Biochemist: What catches my eye on this target, a Nuclear transport factor 2 family protein from Chloroflexota, is an arginine near its C-terminal end, set on a strand with other arginines close by. Here are the two starting sequences.
Target: MTPDEATAVATIQRWLEGFNARDAAVQVDTFNFPHVRLAGGKFRTIEDGDAMRTQNATGTERLRAEGWGYTTLESITPVQSGPGKVHVAVHYARRRSDGTVYTEFDSLWIVTEQDGHWGVQFRSSYLENQ
Starting binder: SEEELEELEEKYFPLYGELFEARKEAGIKIENYEDDYDEDDPLDKIFAELAEYREGGGSVSIEELIEIVEEAIEEVEELIEEAKAQQ

Structure prediction before any mutation:
């Protein structure tokens, strides 16, 4: 694993810690902006950290309504890389508080370096029943 | 009232989760918004409206918000039955 690949993996792992803690500051710090997500045929852009903080607050309520307890990273594999940009294949499982998996999805995350800062800049996610 | 809104929230959240499960069982595509919501989906928008109201910056009165949540509950109940009918 190259140093850039190791840094990208660590960035995603730190993001997951922030996601599970519902810690917007950690999530913002592990992202680069503008951030783009492709899922279900829709592109959505998070322009900056303030936009992400707002969406994180709303997302917490939606996750609770979904019955979410926590998310686990089932696999993480750099699949293509160059200087300052790593494409990482990830598989996540969303779990109830008791550990029961209730949904899983594959995603391709692109982690980039911008002016010395590594952050997740792109997510291409597959949806349940897609 | 604040109590009335809180009671409606307690009803809406489990129904939203029940709809999620019903669509999954029926094989209907489920939007999986990892850390955001779809502002064009009335069912997701409820979470943003509730958050804004609690922060004191909401654009609608508590009476309007109550009506919005009541209508969403009725819609979710219908959608749950529709999803079950597709199984």
């Amino acid at each position: 694993m190259t140093p850039d690949e190791a840094t990208a993996v660590a960035t995603i792992q730190r993001w997951l810690e922030g996601f599970n803690a519902r810690d917007a500051a950690v999530q913002v710090d592990t992202f680069n902006f503008p951030h783009v997500r492709l899922a279900g045929g829709k592109f959505r852009t998070i322009e900056d950290g303030d936009a992400m903080r707002t969406q994180n607050a709303t997302g917490t309520e939606r996750l609770r309504a979904e019955g979410w307890g926590y998310t686990t990273l089932e696999s993480i594999t750099p699949v293509q890389s160059g200087p300052g940009k790593v494409h990482v294949a990830v598989h996540y499982a969303r779990r109830r508080s008791d550990g029961t998996v209730y949904t899983e999805f594959d995603s391709l995350w692109i982690v980039t370096e911008q002016d010395g800062h590594w952050g997740v800049q792109f997510r291409s996610s597959y949806l349940e029943n897609q | 009232s604040e109590e009335e809104l809180e009671e409606l929230e307690e009803k809406y959240f489990p129904l939203y989760g029940e709809l999620f499960e019903a669509r999954k069982e029926a094989g209907i595509k489920i939007e999986n918004y990892e850390d955001d919501y779809d502002e064009d989906d009335p069912l997701d928008k409820i979470f943003a409206e509730l958050a804004e109201y609690r922060e004191g910056g909401g654009s609608v009165s508590i009476e309007e918000l109550i009506e919005i949540v009541e209508e969403a509950i009725e819609e979710v109940e219908e959608l749950i039955e529709e999803a079950k009918a597709q199984q």
How does the binder meet that arginine?

Structural biologist: With acid. The target's Arg123 pairs with Glu34 and Asp35 in a binder loop. Glu34 also reaches the target's Arg37, and the binder's Asp38 pairs with the target's Lys42 and Arg44. Beside this, the binder's first helix lays Phe13, Tyr16 and Phe20 over the target's Glu61, Arg62, Ala65, Glu66 and Tyr102. Every structure and every outcome we discuss is computed, not measured.

Biochemist: Take glutamine in place of Glu21, on the binder's first helix. Glu21 forms a salt bridge with the target's Arg96.

Structural biologist: This design outperforms the start in silico and becomes the current lead. Gln21 only grazes Arg96, so a salt bridge disappears while the prediction improves. The contacts don't explain that.

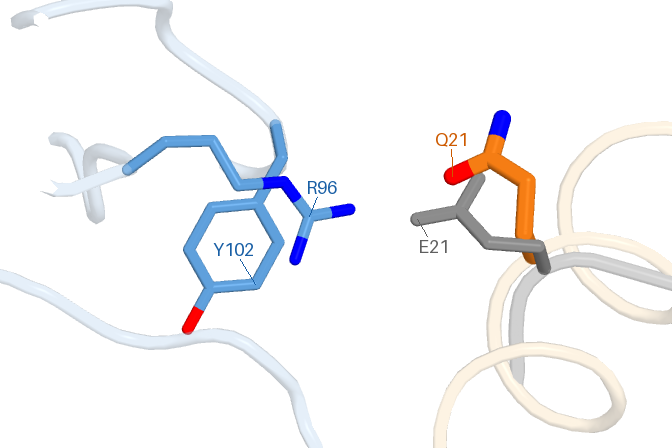
Glutamine in place of Glu21, near the target's Arg96 and Tyr102; the old side chain is gray, the new one orange and the target's residues blue. Dashes in these pictures mark polar contacts in a single prediction; the description keeps to bonds found in a majority of the models.

Biochemist: Next, two replacements on the same helix: phenylalanine in place of Tyr16 and tyrosine in place of Lys24. Tyr16 lies against the target's Arg62 and Ala65. Lys24 hydrogen-bonds to the backbone of the target's Tyr102 and pairs with its Glu128, while its own backbone bonds to Asn129.

Structural biologist: Predicted affinity falls a long way, and the lead stays put. The model gives no trustworthy placement for either new side chain. Tyrosine can't replace lysine's positive charge near Glu128, which may matter, but the pair can't be separated here.

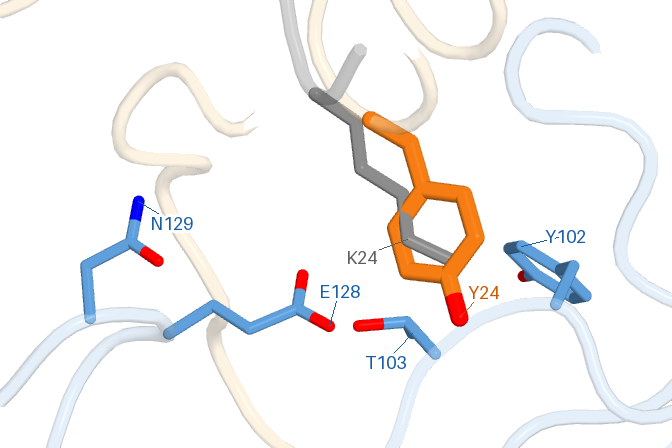
Tyrosine in place of Lys24, near the target's Tyr102, Thr103, Glu128 and Asn129.

Biochemist: Now glutamate in place of Tyr33, in the loop, with asparagine in place of Ala48, on the second helix. Tyr33 offers backbone hydrogen bonds to the target's Arg62 and Arg94; Ala48 rests on its Thr58.

Structural biologist: It underperforms badly in silico, so neither is kept. Glu33 makes only glancing contact with Arg37, Arg94, Phe105 and Ser125, although Asn48 gains a hydrogen bond to Thr58. Losing the aromatic ring at 33 is a possible cause, but the two changes came together.

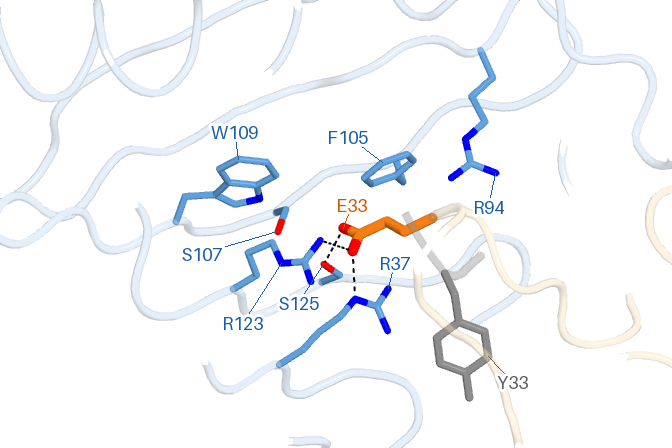
Glutamate in place of Tyr33, near the target's Arg37, Arg94, Phe105, Ser107, Trp109, Arg123 and Ser125.

Biochemist: What about alanine in place of Asp35, alongside tyrosine in place of Ala48? Asp35 has its salt bridge with the target's Arg123, and Ala48 still sits on Thr58.

Structural biologist: Predicted affinity drops sharply; the lead is unchanged. Ala35 touches the target's Phe19 instead, and Tyr48 covers Thr54 and Thr58. The binder's neighboring Asp36 takes up the pairing with Arg123. Removing a negative charge among arginines probably hurts, though the bulky Tyr48 could share the blame.

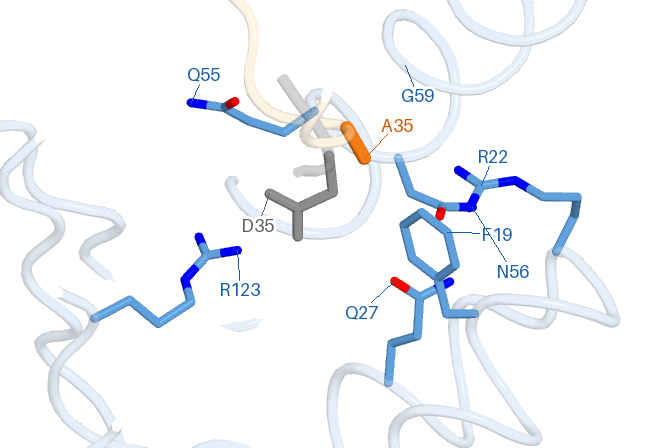
Alanine in place of Asp35, near the target's Phe19, Arg22, Gln27, Gln55, Asn56, Gly59 and Arg123.

Biochemist: Then lysine in place of Glu34, on its own. In the current lead, Glu34 lies against the target's Phe105 and Arg123, hydrogen-bonds to Ser125, and makes a backbone hydrogen bond to Arg94.

Structural biologist: This one does far worse than the lead in silico. The new lysine has no reliable modelled position, so there are no contacts to read. The likely reason is charge: a positive side chain now faces a cluster of arginines.

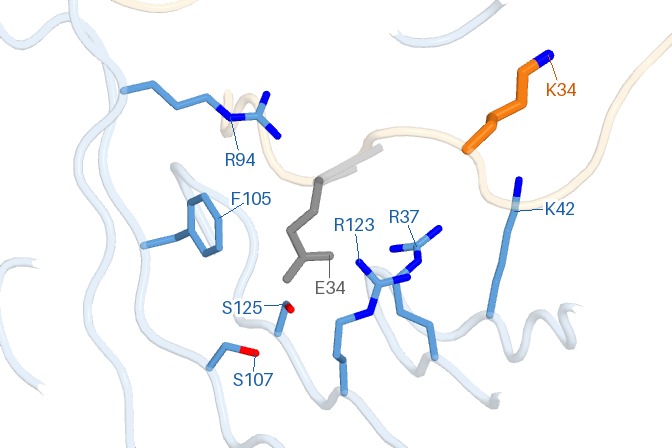
Lysine in place of Glu34, laid onto the earlier design's pose, near the target's Arg37, Lys42, Arg94, Phe105, Ser107, Arg123 and Ser125.

Biochemist: Suppose the charge at 34 is kept but shortened, with aspartate in place of Glu34, and glutamate goes in place of Phe20. Phe20 covers the target's Glu66, Tyr102 and Thr103.

Structural biologist: That design underperforms the lead, by a smaller margin than the lysine. Asp34 does form salt bridges with Arg94 and Arg123. Glu20, however, finds no lasting partner on the target, and the binder's Gly17 loses its backbone hydrogen bond to Ala65. An acid near the target's Glu66 is a plausible problem, but the pairing leaves Asp34 unjudged.

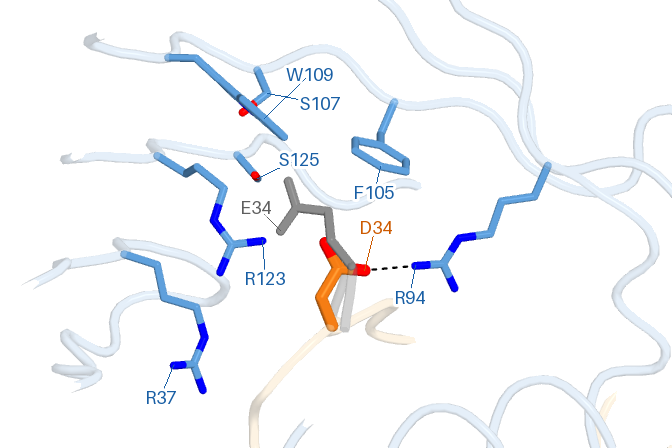
Aspartate in place of Glu34, near the target's Arg37, Arg94, Phe105, Ser107, Trp109, Arg123 and Ser125.

Biochemist: Back to Lys24, this time alone, with glutamate in its place. The lysine's contacts are as before: Tyr102's backbone, Glu128 and Asn129.

Structural biologist: Predicted affinity falls steeply, and Lys24 remains. Glu24 swings to a salt bridge with the target's Arg96, and the contacts at Tyr102, Glu128 and Asn129 go. Reversing the charge beside Glu128 probably accounts for much of it.

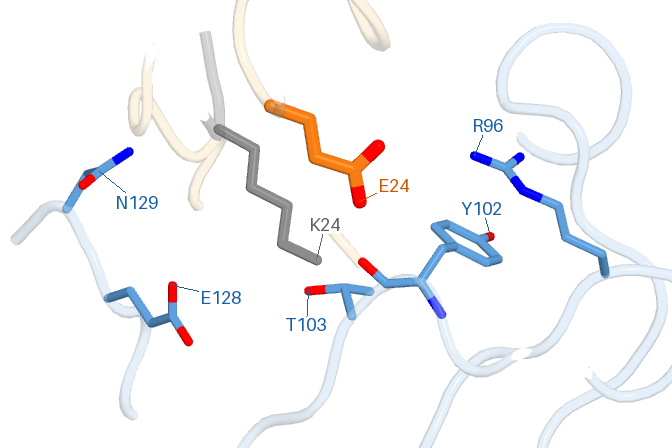
Glutamate in place of Lys24, near the target's Arg96, Tyr102, Thr103, Glu128 and Asn129.

Biochemist: Another pair: valine in place of Phe20 and phenylalanine in place of Tyr37. Phe20 still covers Glu66, Tyr102 and Thr103. Tyr37, in the loop, sits on the target's Thr58 and makes a backbone hydrogen bond to Arg44.

Structural biologist: In silico it trails the lead by a wide margin. Neither new side chain is placed with confidence. Valine is much smaller than phenylalanine and has no ring, which may be the trouble, yet nothing here separates the two.

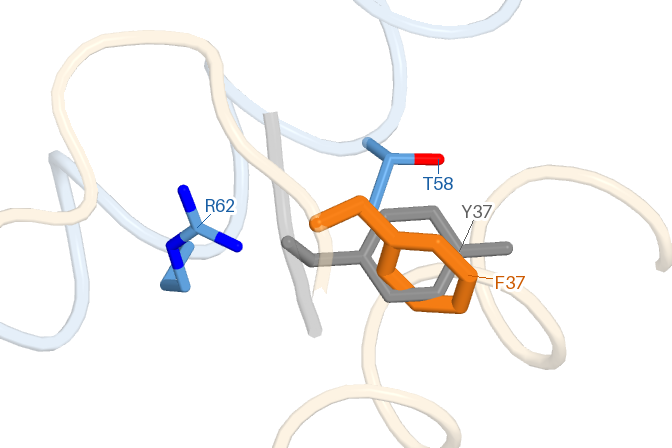
Phenylalanine in place of Tyr37, near the target's Thr58 and Arg62.

Biochemist: And leucine in place of Asp35 with alanine in place of Tyr37? That takes away the salt bridge to Arg123 and the ring on Thr58.

Structural biologist: Predicted affinity falls, though less drastically, and the lead holds. Leu35 settles on the target's Phe19, while Ala37 merely brushes Arg44 and Thr58. One change gives up a charge and the other gives up size; either could be responsible.

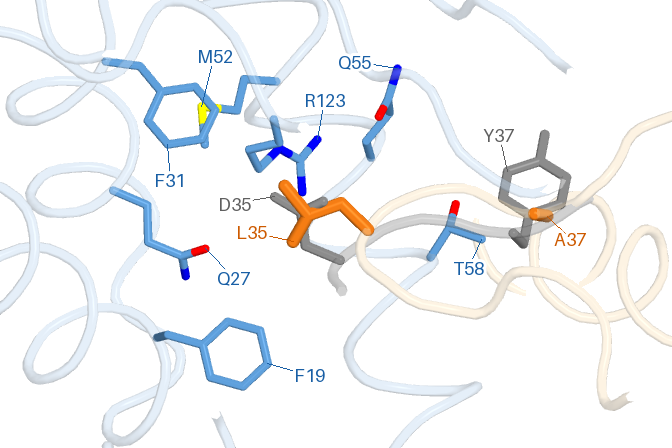
Leucine in place of Asp35 and alanine in place of Tyr37, near the target's Phe19, Gln27, Phe31, Met52, Gln55, Thr58 and Arg123.

Biochemist: Consider proline in place of Glu31, in the loop, and isoleucine in place of Ala48. Glu31 has only a light touch on the target's Leu127; Ala48 rests on Thr58.

Structural biologist: The pair outperforms the lead in silico, and both replacements carry forward. Neither new side chain does much itself: Pro31 skims Glu66 and Ile48 skims Thr58. The whole binder shifts, with Phe13 reaching the target's Arg64 and Asn32 bonding to Arg94, while Tyr16 leaves Arg62. Those mixed changes don't settle why it improves, or which replacement helps.

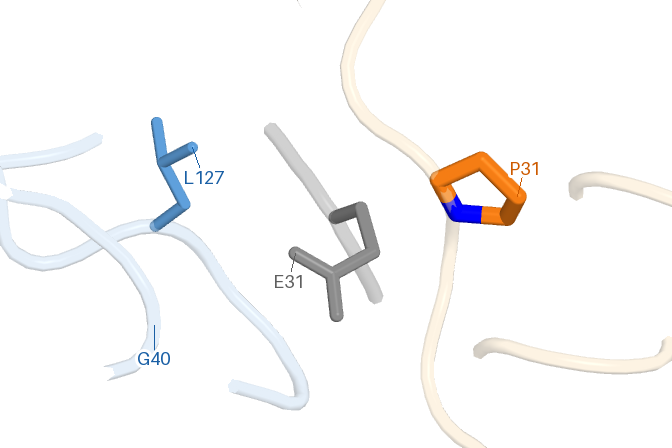
Proline in place of Glu31, near the target's Gly40 and Leu127.

Biochemist: From that new lead, try valine in place of Ile48 and glutamate in place of Ala51, one turn along the second helix. Ala51 sits on the target's Ala57.

Structural biologist: It underperforms in silico, so Ile48 and Ala51 stay. Val48 has no stable contact, and Glu51 still rests on Ala57. The binder's Asp35 also loses its salt bridge with Arg44. A charged side chain gains little from an alanine, but the smaller Val48 could equally be at fault.

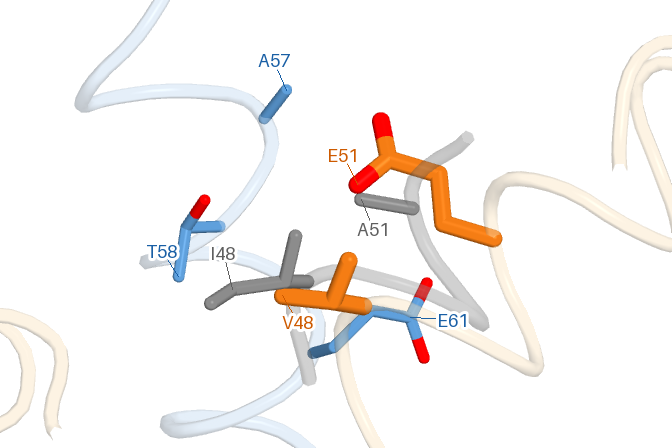
Valine in place of Ile48 and glutamate in place of Ala51, near the target's Ala57, Thr58 and Glu61.

Biochemist: Now phenylalanine in place of Tyr37 again, but by itself and on the current lead. The tyrosine touches Thr58.

Structural biologist: Predicted affinity rises, and Phe37 joins the lead. It covers the target's Thr58, Gly59 and Arg62, and the binder's Tyr16 regains Arg62. Keeping the ring while shedding a polar hydroxyl probably suits this patch.

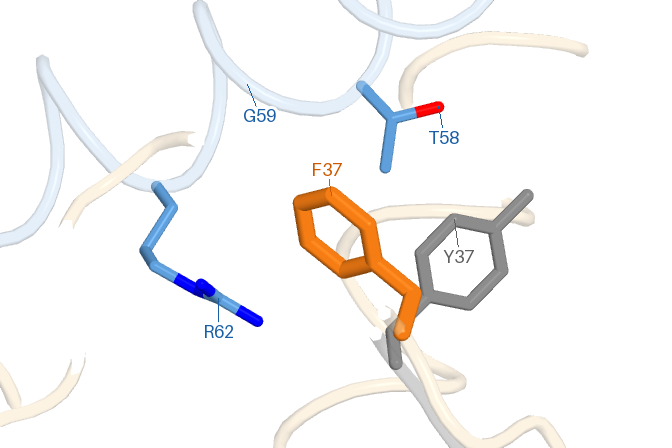
Phenylalanine in place of Tyr37, near the target's Thr58, Gly59 and Arg62.

Biochemist: Glutamate in place of Tyr16, then. The tyrosine lies across the target's Arg62, Ala65 and Glu66.

Structural biologist: The prediction worsens greatly, and Tyr16 is retained. Glu16 keeps only Ala65 and forms no salt bridge with Arg62. The ring is gone, and a negative charge now sits close to Glu66, a likely penalty.

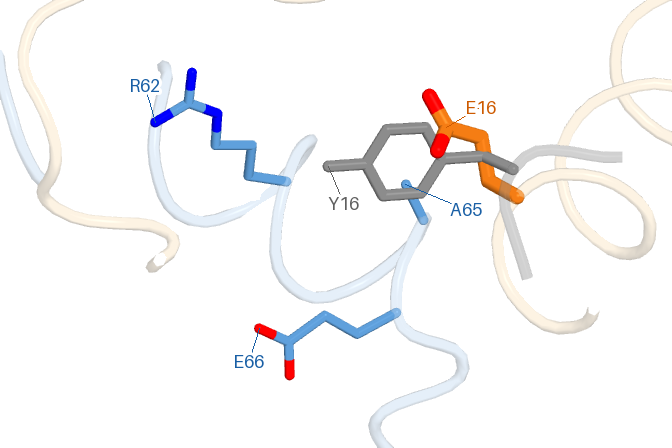
Glutamate in place of Tyr16, near the target's Arg62, Ala65 and Glu66.

Biochemist: What of tryptophan in place of Asp35 with asparagine in place of Phe47? Asp35 now pairs with the target's Arg37 and Arg44, and its backbone bonds to Arg62. Phe47, on the second helix, covers Glu61, Arg62 and Ala65.

Structural biologist: Far below the lead in silico, so both originals stay. Trp35 lies over Arg37, Arg44 and Ile46, and Asn47 keeps only Arg62. Tryptophan touches the arginines but can't balance their charge; asparagine is smaller and polar. Their shares of the loss remain unknown.

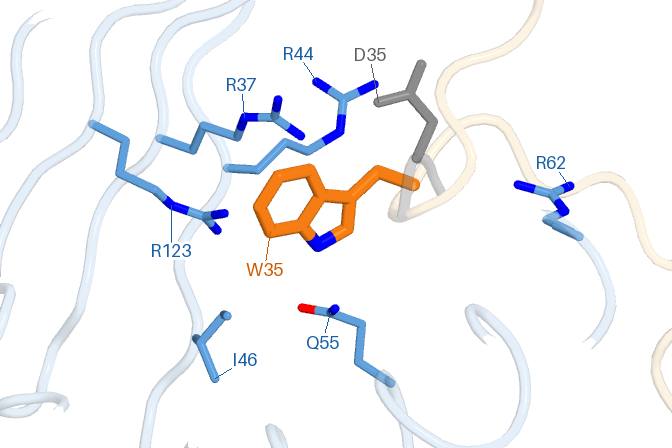
Tryptophan in place of Asp35, near the target's Arg37, Arg44, Ile46, Gln55, Arg62 and Arg123.

Biochemist: Asparagine in place of Phe37 would swap the ring on Thr58, Gly59 and Arg62 for a polar group.

Structural biologist: Predicted affinity falls, and the phenylalanine stays. Asn37 does hydrogen-bond to Thr58 and Arg62, but Tyr16 loses Arg62 again. The new bonds seem not to repay the lost aromatic surface.

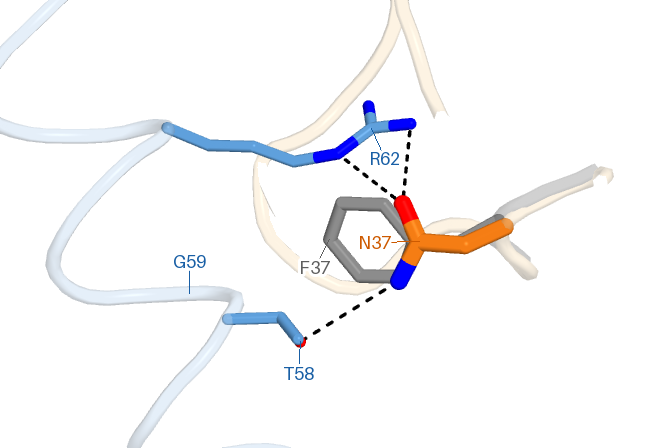
Asparagine in place of Phe37, near the target's Thr58, Gly59 and Arg62.

Biochemist: Finally, leucine in place of Phe20, alone. The phenylalanine still covers Glu66, Tyr102 and Thr103.

Structural biologist: This design underperforms the lead in silico. Leu20 holds on to Glu66 but drops Tyr102 and Thr103, and Gly17 loses its backbone bond to Ala65. Leucine is greasy enough, so the missing ring is the likelier cause.

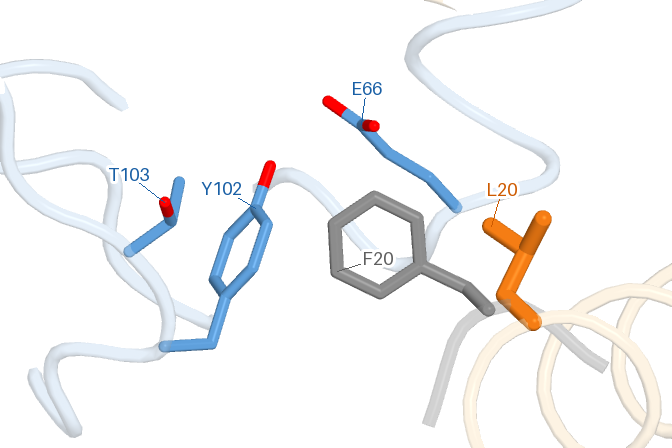
Leucine in place of Phe20, near the target's Glu66, Tyr102 and Thr103.

Biochemist: Which design ends up on top?

Structural biologist: The one carrying Gln21, Pro31, Phe37 and Ile48, predicted to be far better than the start.
Final binder: SEEELEELEEKYFPLYGELFQARKEAGIKIPNYEDDFDEDDPLDKIFIELAEYREGGGSVSIEELIEIVEEAIEEVEELIEEAKAQQ

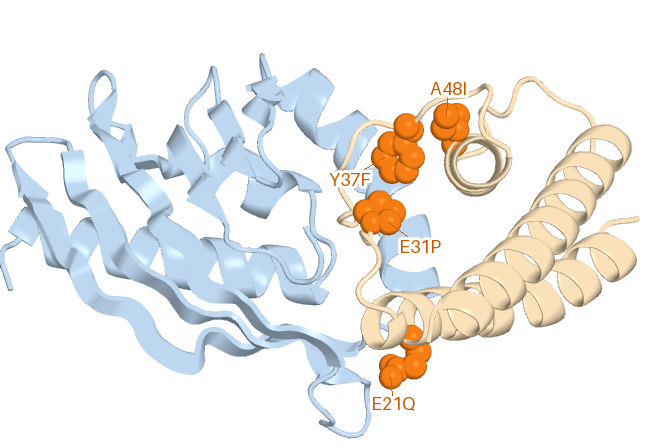
The whole final complex, with the target pale blue, the binder pale orange and the side chains that differ from the start shown as orange spheres.

Biochemist: So what does this target want from a binder?

Structural biologist: The predictions favor aromatic rings on the first helix. At 20, phenylalanine beats leucine directly, and valine and glutamate also fail in pairs. At 16, tyrosine clearly beats glutamate; phenylalanine there was never tested alone. Position 24 wants a positive charge near the target's Glu128, since glutamate alone does badly and tyrosine fails in a pair.

In the loop, facing the arginines, position 34 wants an acid: lysine is strongly disfavored, and aspartate is unresolved. Aspartate looks best at 35, where alanine, leucine and tryptophan all lose, though always with a partner change. Position 37 wants phenylalanine over tyrosine or asparagine.

Biochemist: And the less certain positions?

Structural biologist: Keeping Tyr33, Phe47 and Ala51 is reasonable, but their replacements were only tried in pairs. Pro31 and Ile48 helped together, so neither earns separate credit. What to avoid is clearer: positive charge facing the arginine cluster, acids beside the target's Glu66 or Glu128, and small or polar side chains where a ring lies flush. Nor does every salt bridge pay, as Gln21 shows by improving the prediction without one.